A binder for this site on isomaltosyltransferase (ctsY) from Sporosarcina globispora faced a largely polar surface. Acidic side chains and asparagines needed partners to replace their water, while nearby loops offered a few nonpolar footholds.

The target sequence was: VEYEAEFGVQSGVSTNTNHAGYTGTGFVDGFETLGDNVAFDVSVKAAGTYTMKVRYSSGAGNGSRAIYVNNTKVTDLALPQTTSWDTWGTATFSVSLSTGLNTVKVSYDGTSSLGINFDNIAIV

The starting antibody Fv was: VH: EVQLVESGGGLVQPGRSLRLSCAASGFTFDDYAIHWVRLAPGKGLEWVSGISFDSGSIGYADSVKGRFTISRDNAKNSLYLQMNSLRAEDTALYYCAKDPHYKKQSYAFDVWGQGTTVTVSS VL: QSVVTQPPSASGSLGQSVTISCTGTSSDVGGYQYVSWYQQHPGKAPKLMINYVSKRPSGVPDRFSGSKSGNTASLTVSGLQAEDEADYYCSSYAGSNLVFGGGTKLTVL

Co-folded model of the target and the binder:
Amino acid sequence: VEYEAEFGVQSGVSTNTNHAGYTGTGFVDGFETLGDNVAFDVSVKAAGTYTMKVRYSSGAGNGSRAIYVNNTKVTDLALPQTTSWDTWGTATFSVSLSTGLNTVKVSYDGTSSLGINFDNIAIV
Amino acid sequence: EVQLVESGGGLVQPGRSLRLSCAASGFTFDDYAIHWVRLAPGKGLEWVSGISFDSGSIGYADSVKGRFTISRDNAKNSLYLQMNSLRAEDTALYYCAKDPHYKKQSYAFDVWGQGTTVTVSS
Amino acid sequence: QSVVTQPPSASGSLGQSVTISCTGTSSDVGGYQYVSWYQQHPGKAPKLMINYVSKRPSGVPDRFSGSKSGNTASLTVSGLQAEDEADYYCSSYAGSNLVFGGGTKLTVL
């Protein structure tokens, strides 16, 4: 299941279309202030460890974003440099999810780096 | 203190050249895009040119393309505007202005200098 | 070249609200979220009041708010105070360049 970034609950960020290759209707940028994030309601049938992936672009270098699940930080996800801002990469991570609804956030916090273009997040 | 200070303005005749400088202090200059924006009497603000943090992306307003060249020297915390073939309509107060987005662009300007005046007159 | 239109003037009484419009096209104001508003007092540099259509930088009072509908962005100043009297400019990303509106002189009555 893919969750398009532009349809997540955005805080401090914006949807834009000025780079090619995004899915859906756009991508999210504007991660400028600590706490800027996109949040998703992710529902699973059973508690367990899930692999998730982020589709992103990081044209200025090796970036990172914090991943929160139910308001608890679970990782600083590395987002290796992409060839350009029109080139998209995928980064994967493992999370423990509870049965039913989980809030997953992709956030710019104190350990995050660089601007990035965020396209979507998915359970693999 | 985050600061931008422009210099190099003056009175010049049409067709001549002038080079503006902008000295930056109080922030890591090579992490941010910097732009030139001008204010002309009766016309308001006009974006002139912008350059990304690493000089990898450069833009010009149509009114100055081919005549103006923006550049930056990150080692000297300095932004430049080479203005060739000056015209009367280039008369303005020229500001340098910083984009607030770390190593990207939001196409907004959070810090401005005081400006330097360019007057192009016969 | 893209043209972004603002009313040349606006006015309101102390304590009231005023809204300044910024109308472009689908290639600028309507097409991107890179829309900003600046306040400029005479003899001073512009001050960023709003970016990303509606985001208020630190230190800007919450009586300044921004919005967009279609090709028109709006700056609303509520609870007008004497110091709000200034020139206001919008700007928008326009693909190959960045464009400013012509400015609006706000008078506080």

All structures and binding changes here were predicted by computer, not measured. Numbering runs sequentially along each chain; binder residues are marked heavy or light, and unmarked ones are the target's.

The first candidate was light Q33->N + light Y34->R. The glutamine had touched S14 and made a backbone hydrogen bond with N16; the tyrosine had lain against N16 and hydrogen-bonded to N18 and D29. The predicted effect on binding was strongly negative. No reliable pose emerged, and neither edit could be blamed alone. The start remained the working design.

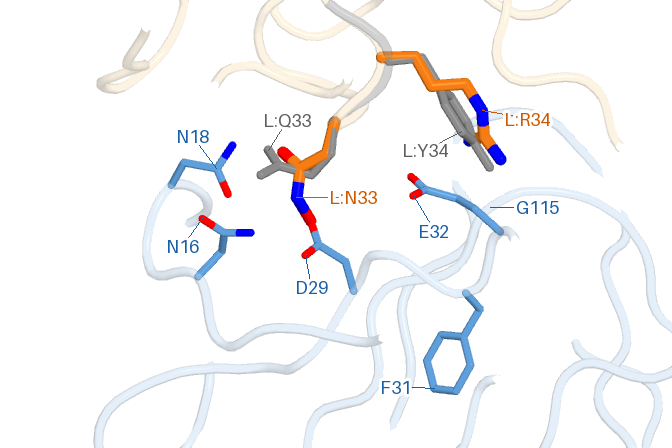
Light Q33->N + light Y34->R are overlaid near N16, N18 and D29, with old side chains gray, new ones orange and target residues blue. In every panel, a dashed line is a polar contact in that particular model; only those that persist from model to model count as bonds in the text.

In heavy K103->H + light Y34->S, a lysine resting on L114 changed along with that same tyrosine. The model expected binding to fall sharply and could not place the antibody with confidence. Both candidates had removed light Y34, suggesting that its ring and hydroxyl mattered.

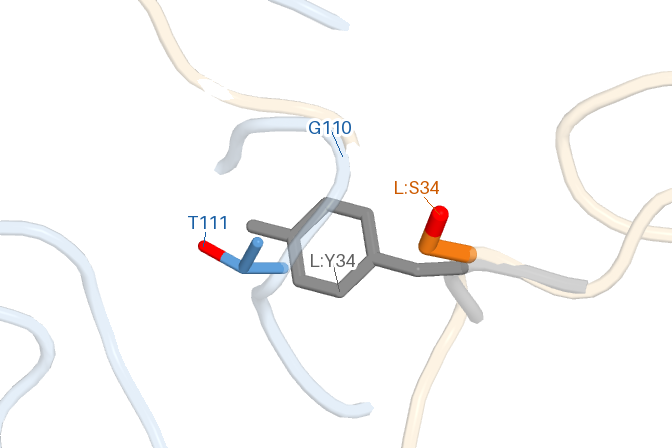
Light Y34->S is overlaid on the new pose near G110 and T111.

Heavy P100->R + heavy K103->R replaced a proline that grazed E32 and the lysine on L114. This variant was predicted to bind better and became the working design. Heavy R100 formed a salt bridge with E32, heavy R103 stayed against L114, and light N51 gained a hydrogen bond to E32. Pairing the acid was a plausible cause, though the edits came together.

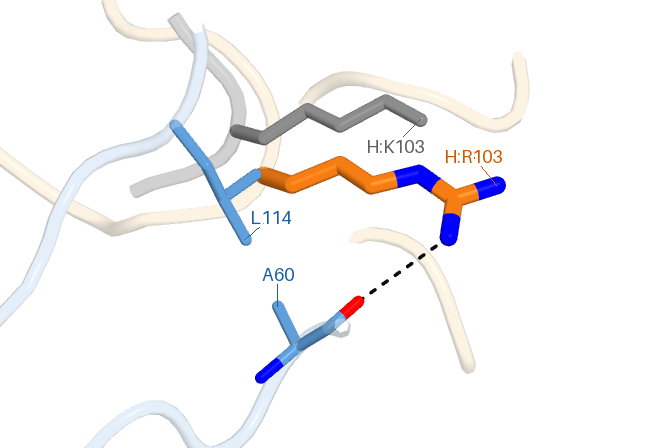
Heavy K103->R is shown with A60 and L114.

Next came heavy R103->K + light K55->M. The arginine had touched L114, while light K55 had formed salt bridges with E32 and D36 and hydrogen bonds to the G12 and G30 backbones. In the prediction, this looked like a large step backward. No dependable pose remained, perhaps because methionine could supply neither the charge nor the hydrogen bond donors.

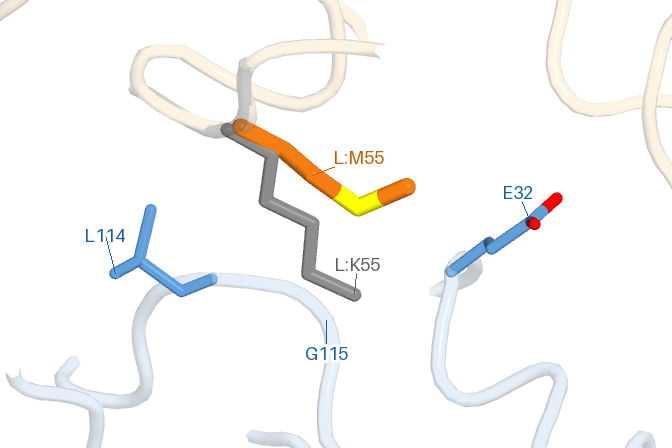
Light K55->M is overlaid on the new pose near E32, L114 and G115.

Heavy R103->K + light Y93->H paired the same reversion with a change to a tyrosine lying against N18. The computed effect on binding was strongly negative. The pose was too uncertain to show whether the lost arginine, the smaller ring or both were responsible.

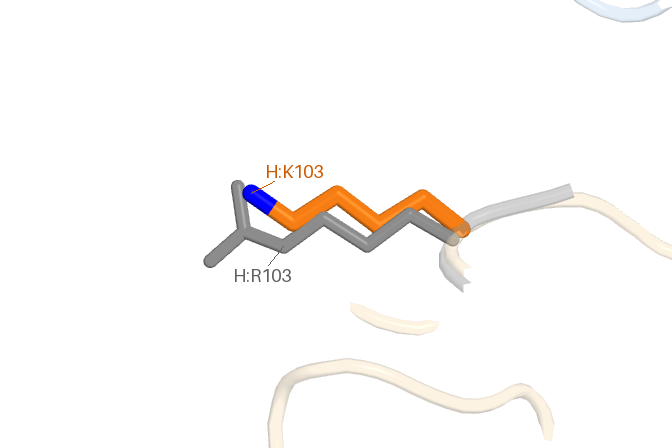
Heavy R103->K is overlaid on the new pose, with no target residue close enough to draw.

Light K55->N changed only the lysine that linked E32, D36 and the two glycine backbones. The model expected binding to fall steeply and found no convincing pose. Asparagine could still donate hydrogen bonds, so the position probably needed lysine's positive charge, its reach, or both.

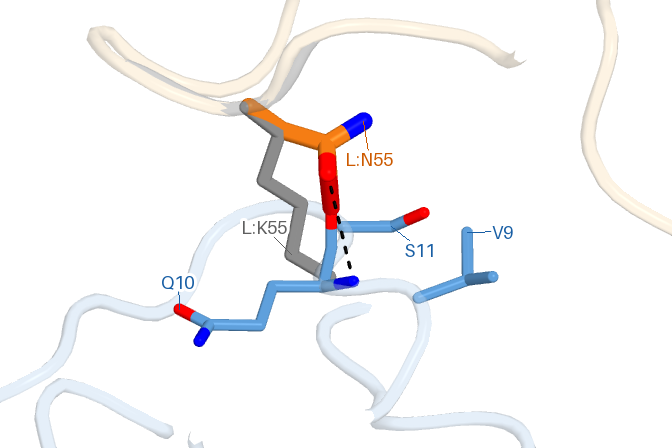
Light K55->N is overlaid on the new pose near V9, Q10 and S11.

Heavy Q105->E altered a CDR-H3 residue with no lasting hold on the target. The variant was predicted to bind better, and the edit was carried forward. The glutamate also lacked a consistent partner in this model, although light Y52 gained contact with V13 and hydrogen bonds to the S14 and D29 backbones. Local contacts did not explain the gain.

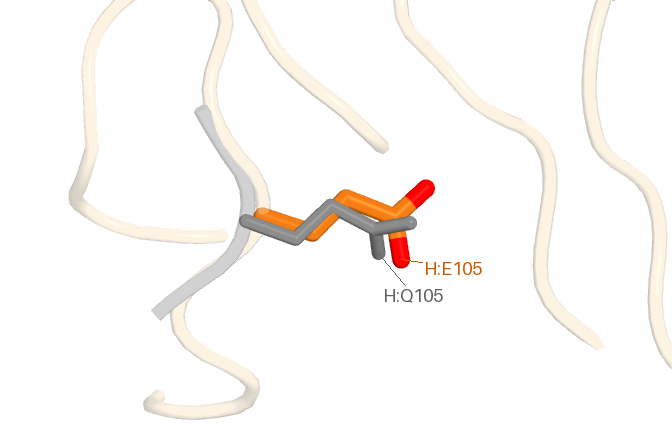
Heavy Q105->E is shown, with no target residue close enough to draw.

Heavy F53->Y added a hydroxyl to the CDR-H2 ring that sat against A60. Honestly, the prediction looked like a wash, and phenylalanine stayed. Tyrosine kept the A60 contact and hydrogen-bonded to W85, but light Y34 and light Y52 each lost a hydrogen bond, possibly cancelling any benefit.

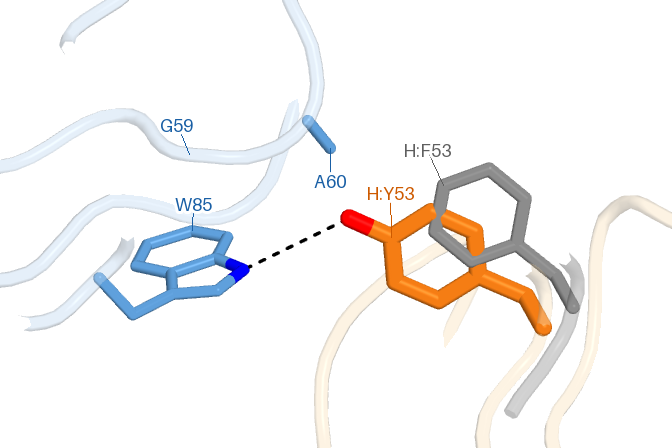
Heavy F53->Y is shown with G59, A60 and W85.

Light N51->F replaced a framework asparagine that hydrogen-bonded to E32. The modelled effect on binding was neutral, and the edit was not kept. The ring leaned against E32 instead, suggesting that this particular hydrogen bond was replaceable.

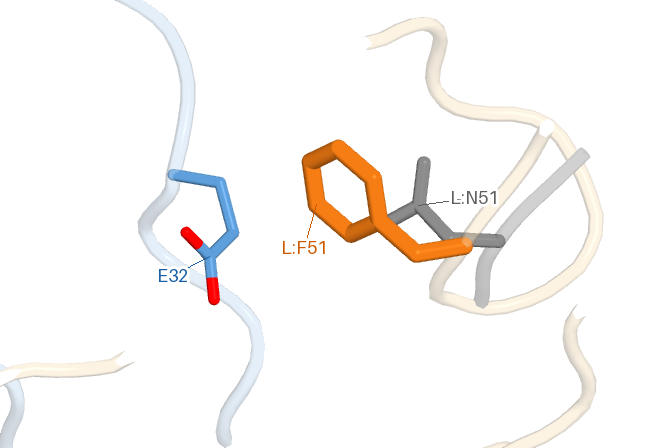
Light N51->F is shown with E32.

Heavy F53->M exchanged the ring on A60 for a flexible chain. The model expected binding to fall. Methionine found no stable contact, and light Y52 slipped from V13 and S14. A rigid, flat side chain seemed better suited to this spot.

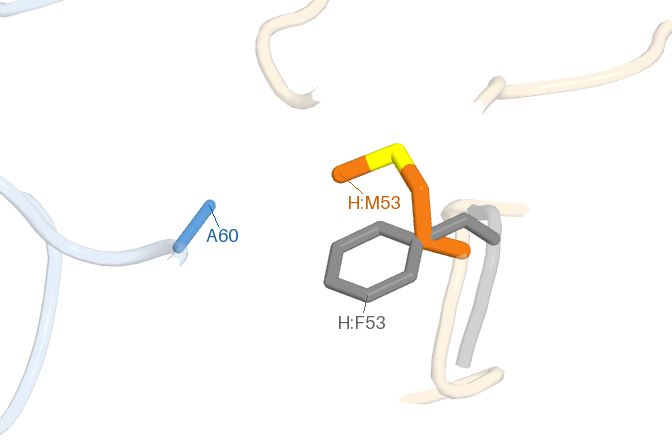
Heavy F53->M is shown with A60.

Heavy F53->W put a larger ring system in place of the one on A60. This variant was predicted to bind better and became the working design. The tryptophan settled against W85, heavy Y102 took over A60, and heavy R103 gained a backbone hydrogen bond with W85. The broad indole probably offered W85 packing that phenylalanine, tyrosine and methionine could not.

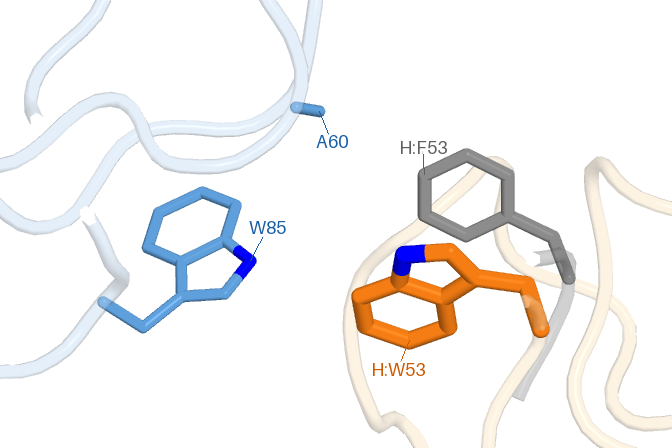
Heavy F53->W is shown with A60 and W85.

Heavy W53->Y + light Q33->V changed both the ring on W85 and the CDR-L1 glutamine lying across S14 and N16. The computed result looked like a long step backward, with no trustworthy pose. Tyrosine at heavy 53 had allowed a defined pose earlier, so suspicion fell on the short, branched valine beside a polar strand, though it was never tested alone.

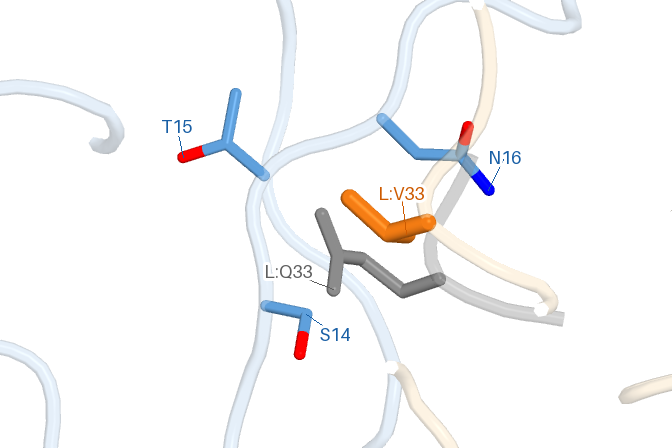
Light Q33->V is overlaid on the new pose near S14, T15 and N16.

Heavy H101->Q replaced a CDR-H3 histidine that only brushed G115. The predicted effect on binding was neutral, so histidine stayed. Glutamine merely skimmed E32 and G115, consistent with a peripheral role. Heavy E105, which by now hydrogen-bonded to N18 and H19 in the working design, lost those bonds at no evident cost.

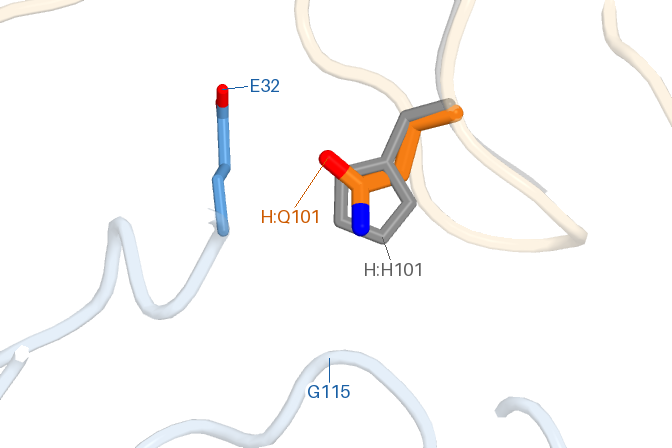
Heavy H101->Q is shown with E32 and G115.

Heavy K104->R + light Y34->L changed two partners of D29. The lysine had formed a salt bridge with it, hydrogen-bonded to N117 and touched W85 and G115; the tyrosine had hydrogen-bonded to N16, N18 and D29. The model expected binding to fall sharply. Arginine kept the salt bridge and the N117 bond, but leucine only touched N18, and heavy W53 lost W85. Losing the tyrosine's hydrogen bonds was the likelier cause, although arginine's bulk may have contributed.

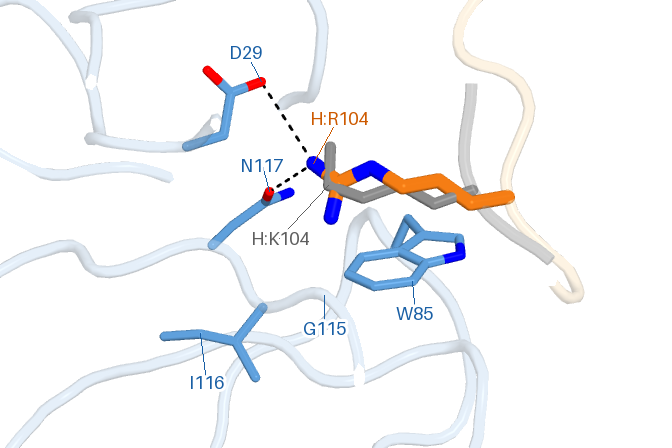
Heavy K104->R is shown with D29, W85, G115, I116 and N117.

The best design overall carried heavy F53->W + heavy P100->R + heavy K103->R + heavy Q105->E and was predicted to bind far better than the start.

Its sequence was: VH: EVQLVESGGGLVQPGRSLRLSCAASGFTFDDYAIHWVRLAPGKGLEWVSGISWDSGSIGYADSVKGRFTISRDNAKNSLYLQMNSLRAEDTALYYCAKDRHYRKESYAFDVWGQGTTVTVSS VL: QSVVTQPPSASGSLGQSVTISCTGTSSDVGGYQYVSWYQQHPGKAPKLMINYVSKRPSGVPDRFSGSKSGNTASLTVSGLQAEDEADYYCSSYAGSNLVFGGGTKLTVL

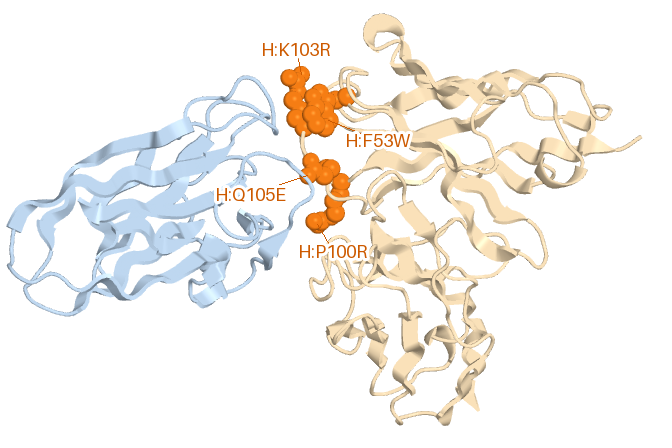
The final complex shows the target in pale blue, the binder in pale orange and the side chains changed from the start as orange spheres.

The predictions favored positive charges facing the target's acids: heavy K104 at D29, heavy R100 at E32, and light K55 between E32 and D36. They favored hydrogen-bonding side chains along the polar stretch from S14 to N18 and at D29, supplied by light Q33, light Y34 and light Y52, with light Y93 resting on N18. The nonpolar loops suited aromatics, heavy W53 on W85 and heavy Y102 on A60 and L114, with heavy R103 alongside. Glutamate was preferred at heavy 105, for unclear reasons. The models argued against removing the charge at light 55 or the ring at heavy 53 and, from paired edits only, against replacing light Q33, light Y34, light Y93 or heavy R103.